Client: Which surface of the target does this minibinder cover? The target is an RteC domain-containing protein from Sphingobacterium, or possibly one domain of it.

Target sequence: MKYPLNKIIDKIHHQEEKFLSNSSCLIDAAKQMTFYLQGLLSAVKKYVLNEDLKNDEEEVQFFRTIKPQILGRLIYYNKVYRIDTTYAVTNGKMY

Starting binder, 89 residues: MKEEKKKRIRELLEEFKEIMLKGAGKNPGDRELVREAVEKVIENPGDMEAFKQLLIKLLDVNKNVSDEDKFRVMEIVEEVQELIEELNQ

Predicted complex (target, then binder):
């Protein structure tokens, strides 16, 4: 079964609506989105790089479109709300 | 049933807690934070604001969680959020 990569952008927008539209604090909503987006990036990366499910078109779609869009949202939250989006992943995984 | 949904939320949050404790490692402050924050939601599983605060409180701990576990955490977040929404309809 293929992971629905064409739905990833819709998932991001849907989750932003859930966290941002009901939030009394935009910084809190941005932190919630950062938590979610880090998990989403890991999930999509794991799916795309799975040797049993590997598909060249989906791999190109991930690297050219999906990954940059997820990273772009993470960078946005880092710059606008000063949320650290990348540091702990590098520290926790370098051995 | 509402009780089945609450039971499912508690089960998912226990799994979530185990993953976050791995991210906290041996840091006693982070481990206590994980236990306290998760218990708050388990005690009142229909409280969407407590769940949203859980994500905020554990954002730094989650950064230390492996990519594989982050995938599972994202699935838990989505399912718990849906279950809480259903409880509050």
């Amino acid at each position: 079964m293929k992971y629905p990569l064409n739905k990833i952008i819709d998932k991001i927008h849907h989750q932003e609506e859930k966290f941002l539209s009901n939030s009394s604090c935009l910084i809190d909503a941005a932190k919630q989105m950062t938590f979610y987006l880090q998990g989403l990036l890991s999930a999509v990366k794991k799916y795309v790089l799975n040797e049993d499910l590997k598909n060249d078109e989906e791999e190109v779609q991930f690297f050219r479109t999906i990954k940059p869009q997820i990273l772009g949202r993470l960078i946005y939250y880092n710059k606008v709300y000063r949320i650290d989006t990348t540091y702990a992943v590098t520290n926790g995984k370098m051995y | 049933m509402k009780e089945e949904k609450k039971k499912r939320i508690r089960e998912l949050l226990e799994e979530f807690k185990e993953i976050m404790l791995k991210g906290a490692g041996k840091n006693p402050g982070d481990r206590e934070l994980v236990r306290e924050a998760v218990e708050k939601v388990i005690e009142n599983p229909g409280d969407m604001e407590a769940f949203k605060q859980l994500l905020i409180k554990l954002l730094d701990v989650n950064k230390n969680v492996s990519d594989e576990d982050k995938f599972r955490v994202m699935e838990i977040v989505e399912e718990v959020q849906e279950l809480i929404e259903e409880l509050n309809q």

Consultant: It covers a mostly helical surface centred on the target's F35, with F19 and Y36 nearby and charged residues such as K11, K18, K45, K46 and D84 around them. The binder meets it mainly with helices 3 and 4. However believable they seem, the structures and binding effects here are all computed, not measured.

Client: True or false: the first step, E68Q, boosts the binder's affinity.

Consultant: False; predicted affinity stays about level. E68, on binder helix 4, forms a salt bridge with the target's K46. Glutamine still rests against that lysine but gives up the charge pairing, which suggests the bridge adds little. The starting design remains the incumbent, the best so far.

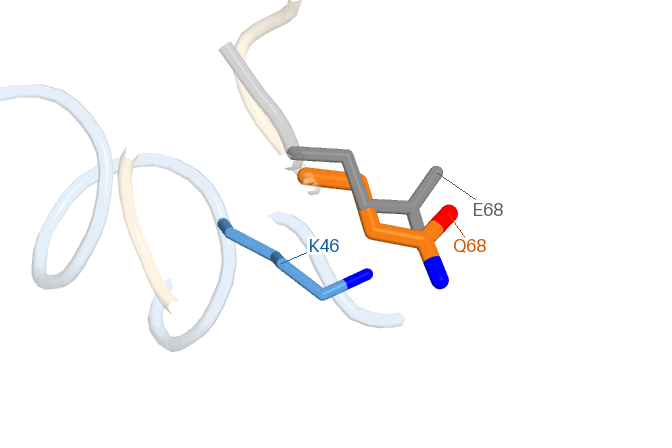
E68Q beside target K46, with the old side chain in gray, the new one in orange and the target residue in blue. In every panel, a dashed line is a polar contact in that particular model; some don't hold up in repeat predictions, and the text doesn't count them.

Client: In short, what is the expected effect of I56A?

Consultant: It is expected to diminish binding. I56, on helix 3, lies against the target's D28, K31 and Q32, and with alanine there the binder has no reliable placement. In this sequence, shortening the side chain may remove packing with nothing to compensate.

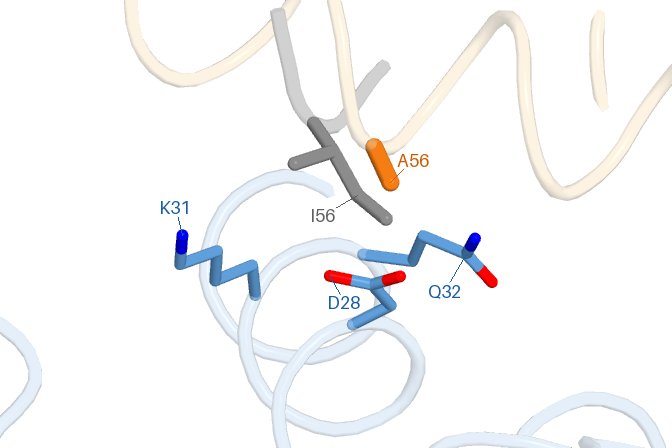
I56A with target D28, K31 and Q32.

Client: Say whether K63M raises binding.

Consultant: It doesn't; it lowers predicted binding sharply. K63, on helix 3, makes a salt bridge with the target's D84 and a hydrogen bond to its backbone. Methionine has similar reach but can do neither. That loss is the likely cause, though the variant's own contacts are uncertain.

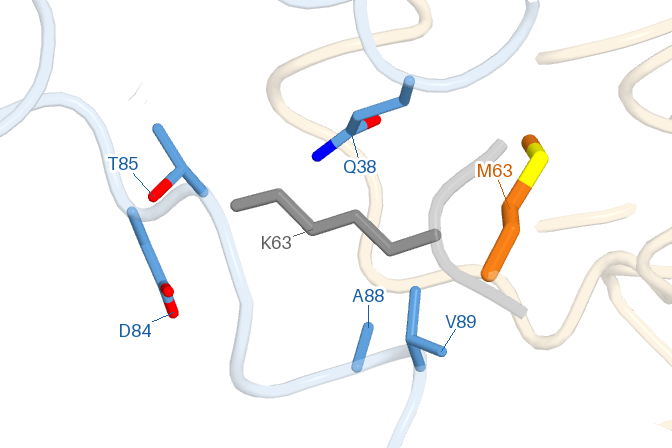
K63M laid onto the earlier design's pose, near target Q38, D84, T85 and A88.

Client: I need a binder at least as good as the incumbent. Does N64F/E68D clear that bar?

Consultant: No, it is predicted to fall far short. N64, on helix 3, only grazes the target's A88, while E68 pairs with target K46. The variant puts a bulky ring at the first site and a shorter acid at the second. No dependable complex emerges, and this step cannot divide the blame.

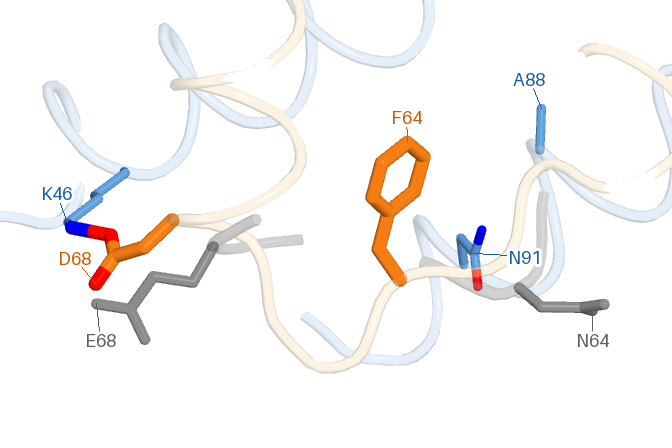
N64F/E68D with target K46, A88 and N91.

Client: True or false: L58G/K70F improves affinity.

Consultant: False; modelled affinity goes down. L58, on helix 3, brushes the target's F35, and K70, on helix 4, leans on its S42. Glycine may loosen the helix, or phenylalanine may suit that polar spot poorly, but the variant's position is too uncertain to tell.

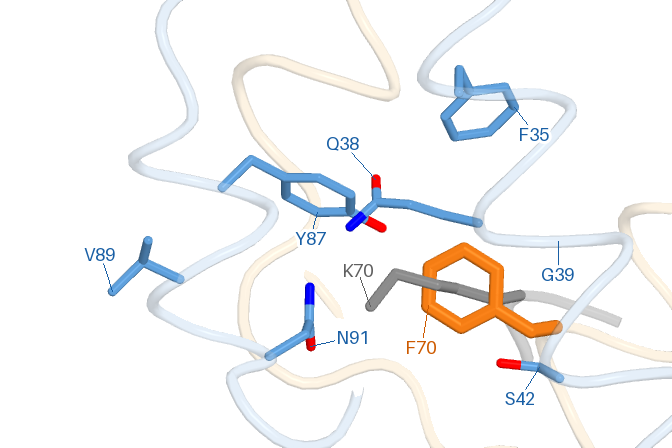
K70F amid target residues including F35, Q38, S42 and Y87.

Client: What should I expect from V73L/E78M?

Consultant: Much weaker predicted binding. Both sit on helix 4, where V73 touches the target's F35, and E78 forms a salt bridge with its K11 and a hydrogen bond with its Y36. Leucine keeps the hydrophobic character, whereas methionine cannot keep those polar links. I suspect E78M, but the substitutions come together and yield no trustworthy pose.

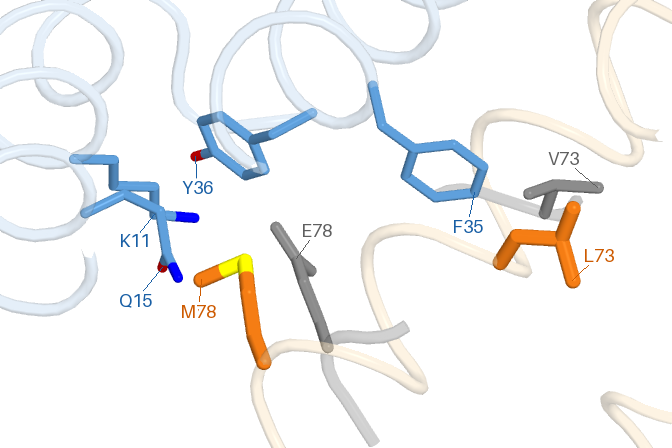
V73L/E78M with target K11, Q15, F35 and Y36.

Client: Does L58K/K63E raise binding?

Consultant: It doesn't; computed binding drops steeply, with no settled placement. L58K puts a charge at the fringe of the target's F35, and K63E turns the partner of its D84 into another acid. Losing that pairing would fit the K63M result, although repulsion and L58K may also hurt.

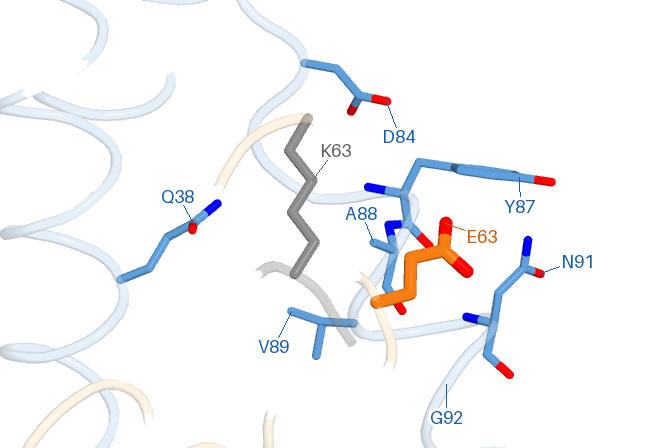
K63E laid onto the earlier design's pose, near target Q38, D84, Y87 and A88.

Client: Is K52G/I56A at least as good as the incumbent?

Consultant: Yes, and it is predicted to surpass it, so both substitutions carry forward. On helix 3, K52 lies against the target's F19 and Q32; glycine instead makes a backbone hydrogen bond to Q32. A56 keeps contact with target D28 and K31 but loses Q32. Meanwhile, binder M48 reaches target N22, and binder E49 hydrogen-bonds to target S24. Since I56A alone does worse, context evidently matters: trimming both side chains may let the helix settle closer.

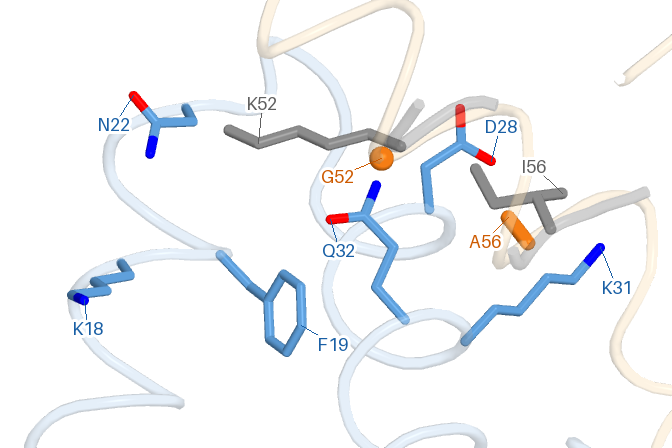
K52G/I56A with target F19, N22, D28, K31 and Q32.

Client: True or false: adding E68D/Q81F boosts affinity.

Consultant: False; predicted affinity hardly moves, and the incumbent stays. On helix 4, D68 loses the salt bridge to target K46, while F81 trades a hydrogen bond with target Q15 for packing against K18 and F19. Binder F71 gains contact with target Y47, but binder E49 lets go of target S24. The gains and losses may cancel.

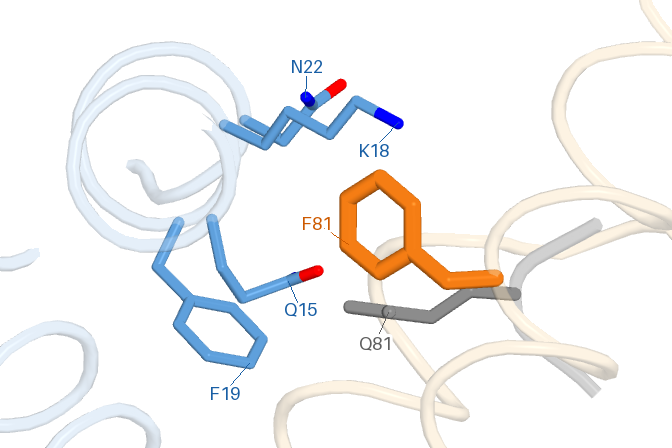
Q81F with target Q15, K18, F19 and N22.

Client: Briefly, how is M48S/L59T expected to affect binding?

Consultant: It is expected to weaken it. On helix 3, serine scarcely reaches the target's N22, where M48 rests. L59 covers target K31, T34 and F35; threonine keeps T34 and hydrogen-bonds to the K31 backbone, but leaves F35. Binder Q53 and V77 pick up target D28 and F35 respectively, while the links to target S24 and K46 disappear. Reduced hydrophobic packing is a plausible cause, though neither substitution is isolated.

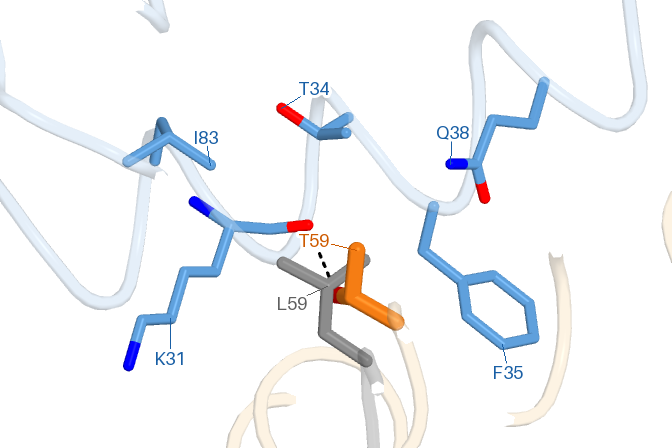
L59T with target K31, T34, F35, Q38 and I83.

Client: Say whether F16H/L58I/E85D strengthens binding.

Consultant: It doesn't; predicted binding is far lower. F16, on helix 1, sits against the target's F35, which L58 skims, and E85, on helix 4, pairs with its K18. A more polar ring, a beta-branched residue in a helix or a shorter acid could each cost something. Without a credible pose, I cannot choose among them.

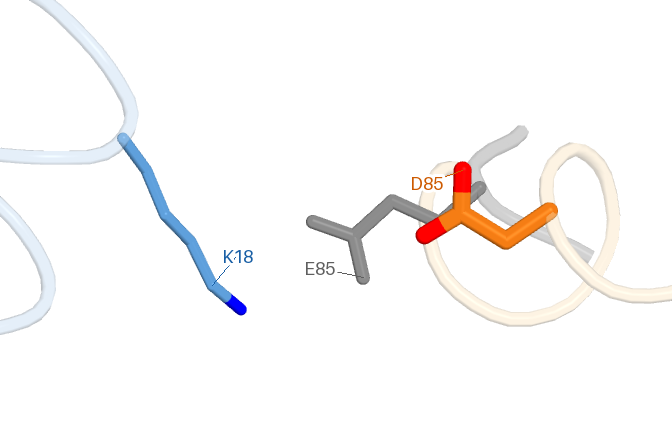
E85D laid onto the earlier design's pose, beside target K18.

Client: Does E82D hold its own against the incumbent?

Consultant: Yes, it roughly matches it in the predictions, without replacing it. E82, on helix 4, has no lasting target contact, while aspartate forms a salt bridge with target K18. That lysine already has binder E85 as a partner, which may be why another acid adds so little.

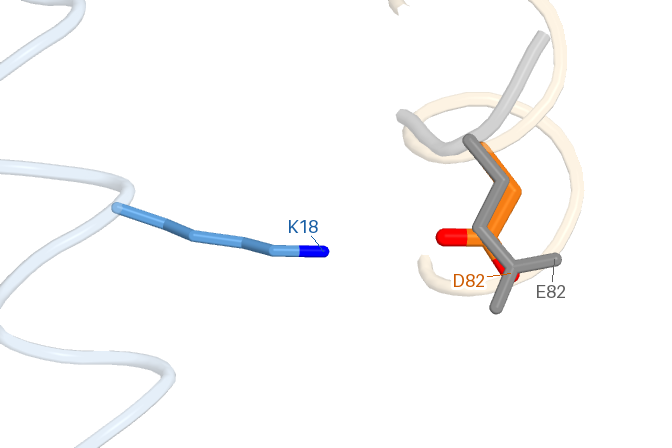
E82D beside target K18.

Client: True or false: E49Y/N62D/E85Y increases affinity.

Consultant: False; predicted affinity falls a long way. On helix 3, E49 hydrogen-bonds to the target's S24 and N62 rests on its F35, while E85, on helix 4, pairs with its K18. The variant replaces both glutamates with bulky, uncharged rings and sets a negative charge beside hydrophobic F35. Any of these could be responsible, and the modelled complex is too doubtful to show which.

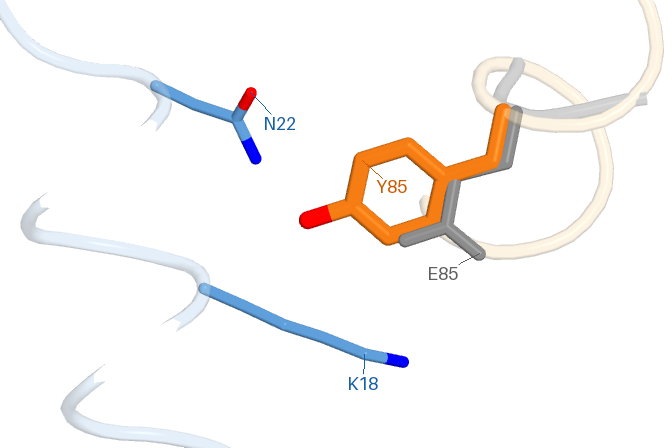
E85Y laid onto the earlier design's pose, near target K18 and N22.

Client: For my report, what is the expected effect of V61I/E68D/V73L?

Consultant: It is expected to enhance binding, and this becomes the incumbent. The contacts don't explain why. Position 61, on helix 3, stays clear of the target either way, D68 keeps the bridge to target K46, and L73 meets target F35 as valine does. The larger hydrophobic side chains may fill space better, but no single substitution earns the credit. E68D and V73L are tolerated here, which points toward N64F and E78M in the earlier losses, although the surrounding sequence differs.

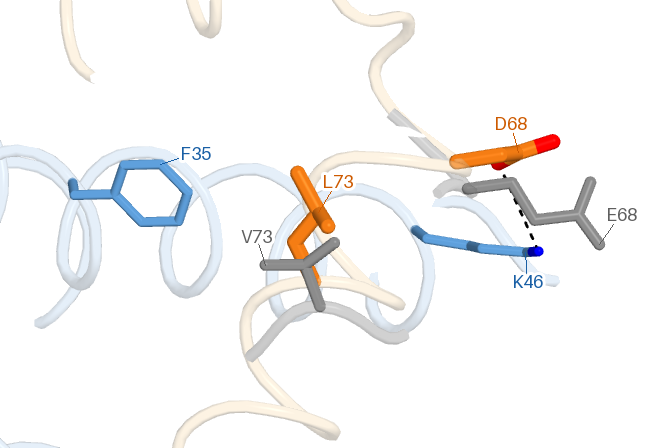
E68D/V73L with target F35 and K46.

Client: Say whether M1S raises binding.

Consultant: It doesn't; predicted binding is about flat, and the incumbent stays. M1 lies in a loop at the very start of the binder. Neither methionine nor serine engages the target consistently, so the interface probably feels little of the change.

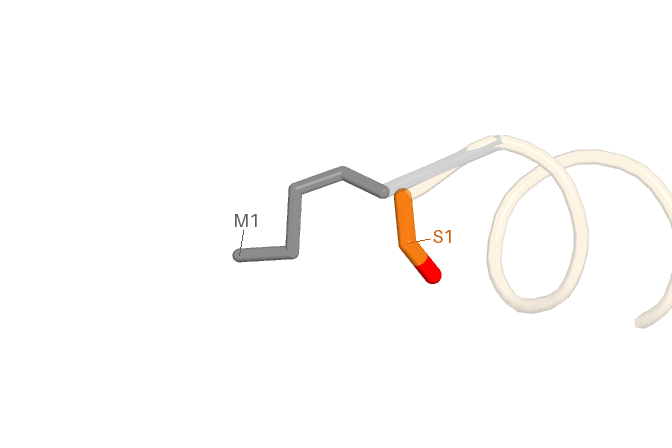
M1S, with no target residue close enough to be drawn.

Client: I need something no weaker than the incumbent. Does E75H clear that bar?

Consultant: Yes, and it is predicted to surpass it, so the substitution is kept. E75, on helix 4, has no persistent partner on the target, whereas histidine just grazes the target's Y3. A mostly neutral ring may suit that tyrosine better than an acid does, but so faint a contact hardly explains the gain.

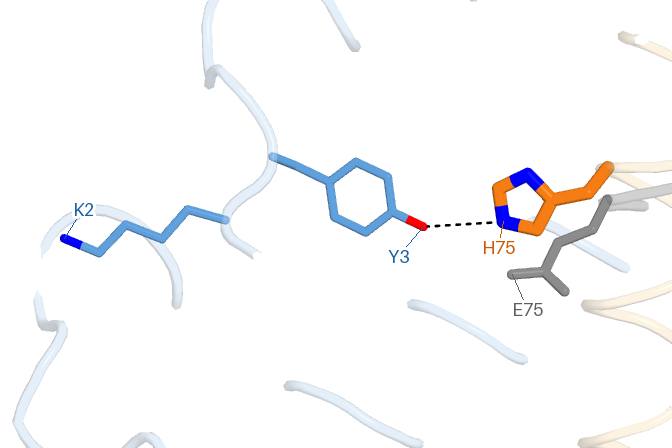
E75H with target K2 and Y3.

Client: True or false: E78Y boosts affinity.

Consultant: False; computed affinity drops sharply, and the binder's placement becomes uncertain. E78 pairs with the target's K11, and both hydrogen-bonds to and lies against its Y36. Tyrosine has a hydroxyl but no charge, and it is bulkier. Methionine, in the earlier V73L/E78M, also lacks the charge, so both results suggest that this site needs its acid.

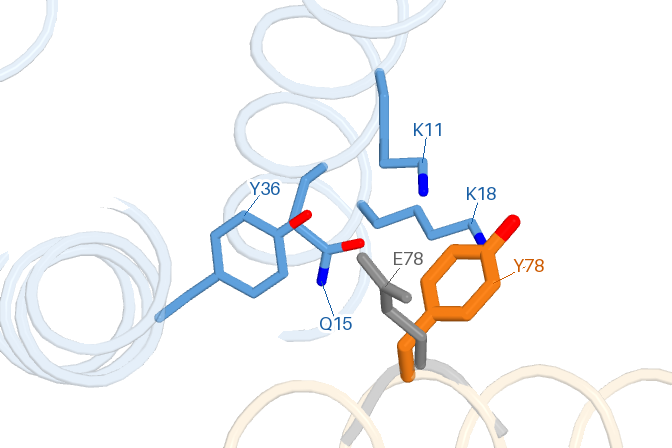
E78Y laid onto the earlier design's pose, near target K11, Q15, K18 and Y36.

Client: Which design comes out best overall?

Consultant: The one carrying K52G/I56A/V61I/E68D/V73L/E75H. It is predicted to bind far better than the starting design, and its interface is modelled with confidence.

Final sequence: MKEEKKKRIRELLEEFKEIMLKGAGKNPGDRELVREAVEKVIENPGDMEAFGQLLAKLLDINKNVSDDDKFRLMHIVEEVQELIEELNQ

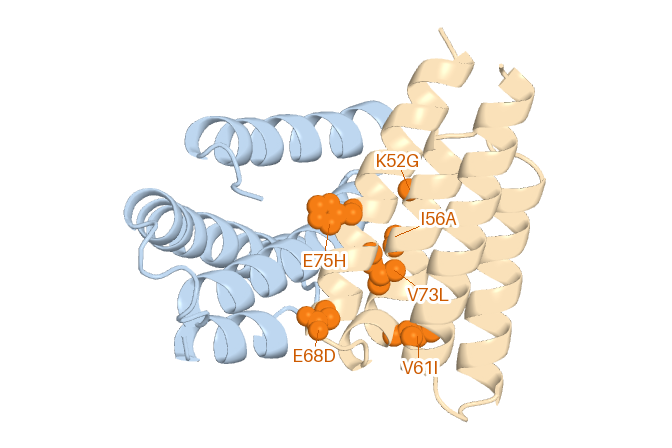
The whole final complex, with the target in pale blue, the binder in pale orange and the side chains that differ from the start as orange spheres.

Client: So what does this target want from a binder?

Consultant: The predictions favor hydrophobic cover over the target's F35, supplied by binder F16, M20, L55, L59 and L73, with binder M74 against target Y36, G39 and L40. Two charged positions have the clearest support, since changing either alone is very costly: binder K63 facing target D84, and binder E78 facing target K11 and Y36. Binder E85, opposite target K18, may matter too, though it only changes alongside other residues. Binder position 68 is more forgiving, accepting glutamine or aspartate.

On helix 3, the predictions favor small residues at 52 and 56 together, with binder M48 and E49 reaching target N22 and S24. They also favor histidine at 75, and V61I/E68D/V73L as a set. They argue against removing the charge at 63 or 78, and against shrinking 56 while 52 is still lysine. More tentatively, because those substitutions come in combinations, they discourage a bulky ring at 64 or 70, and side chains that make the cover over target F35 more polar.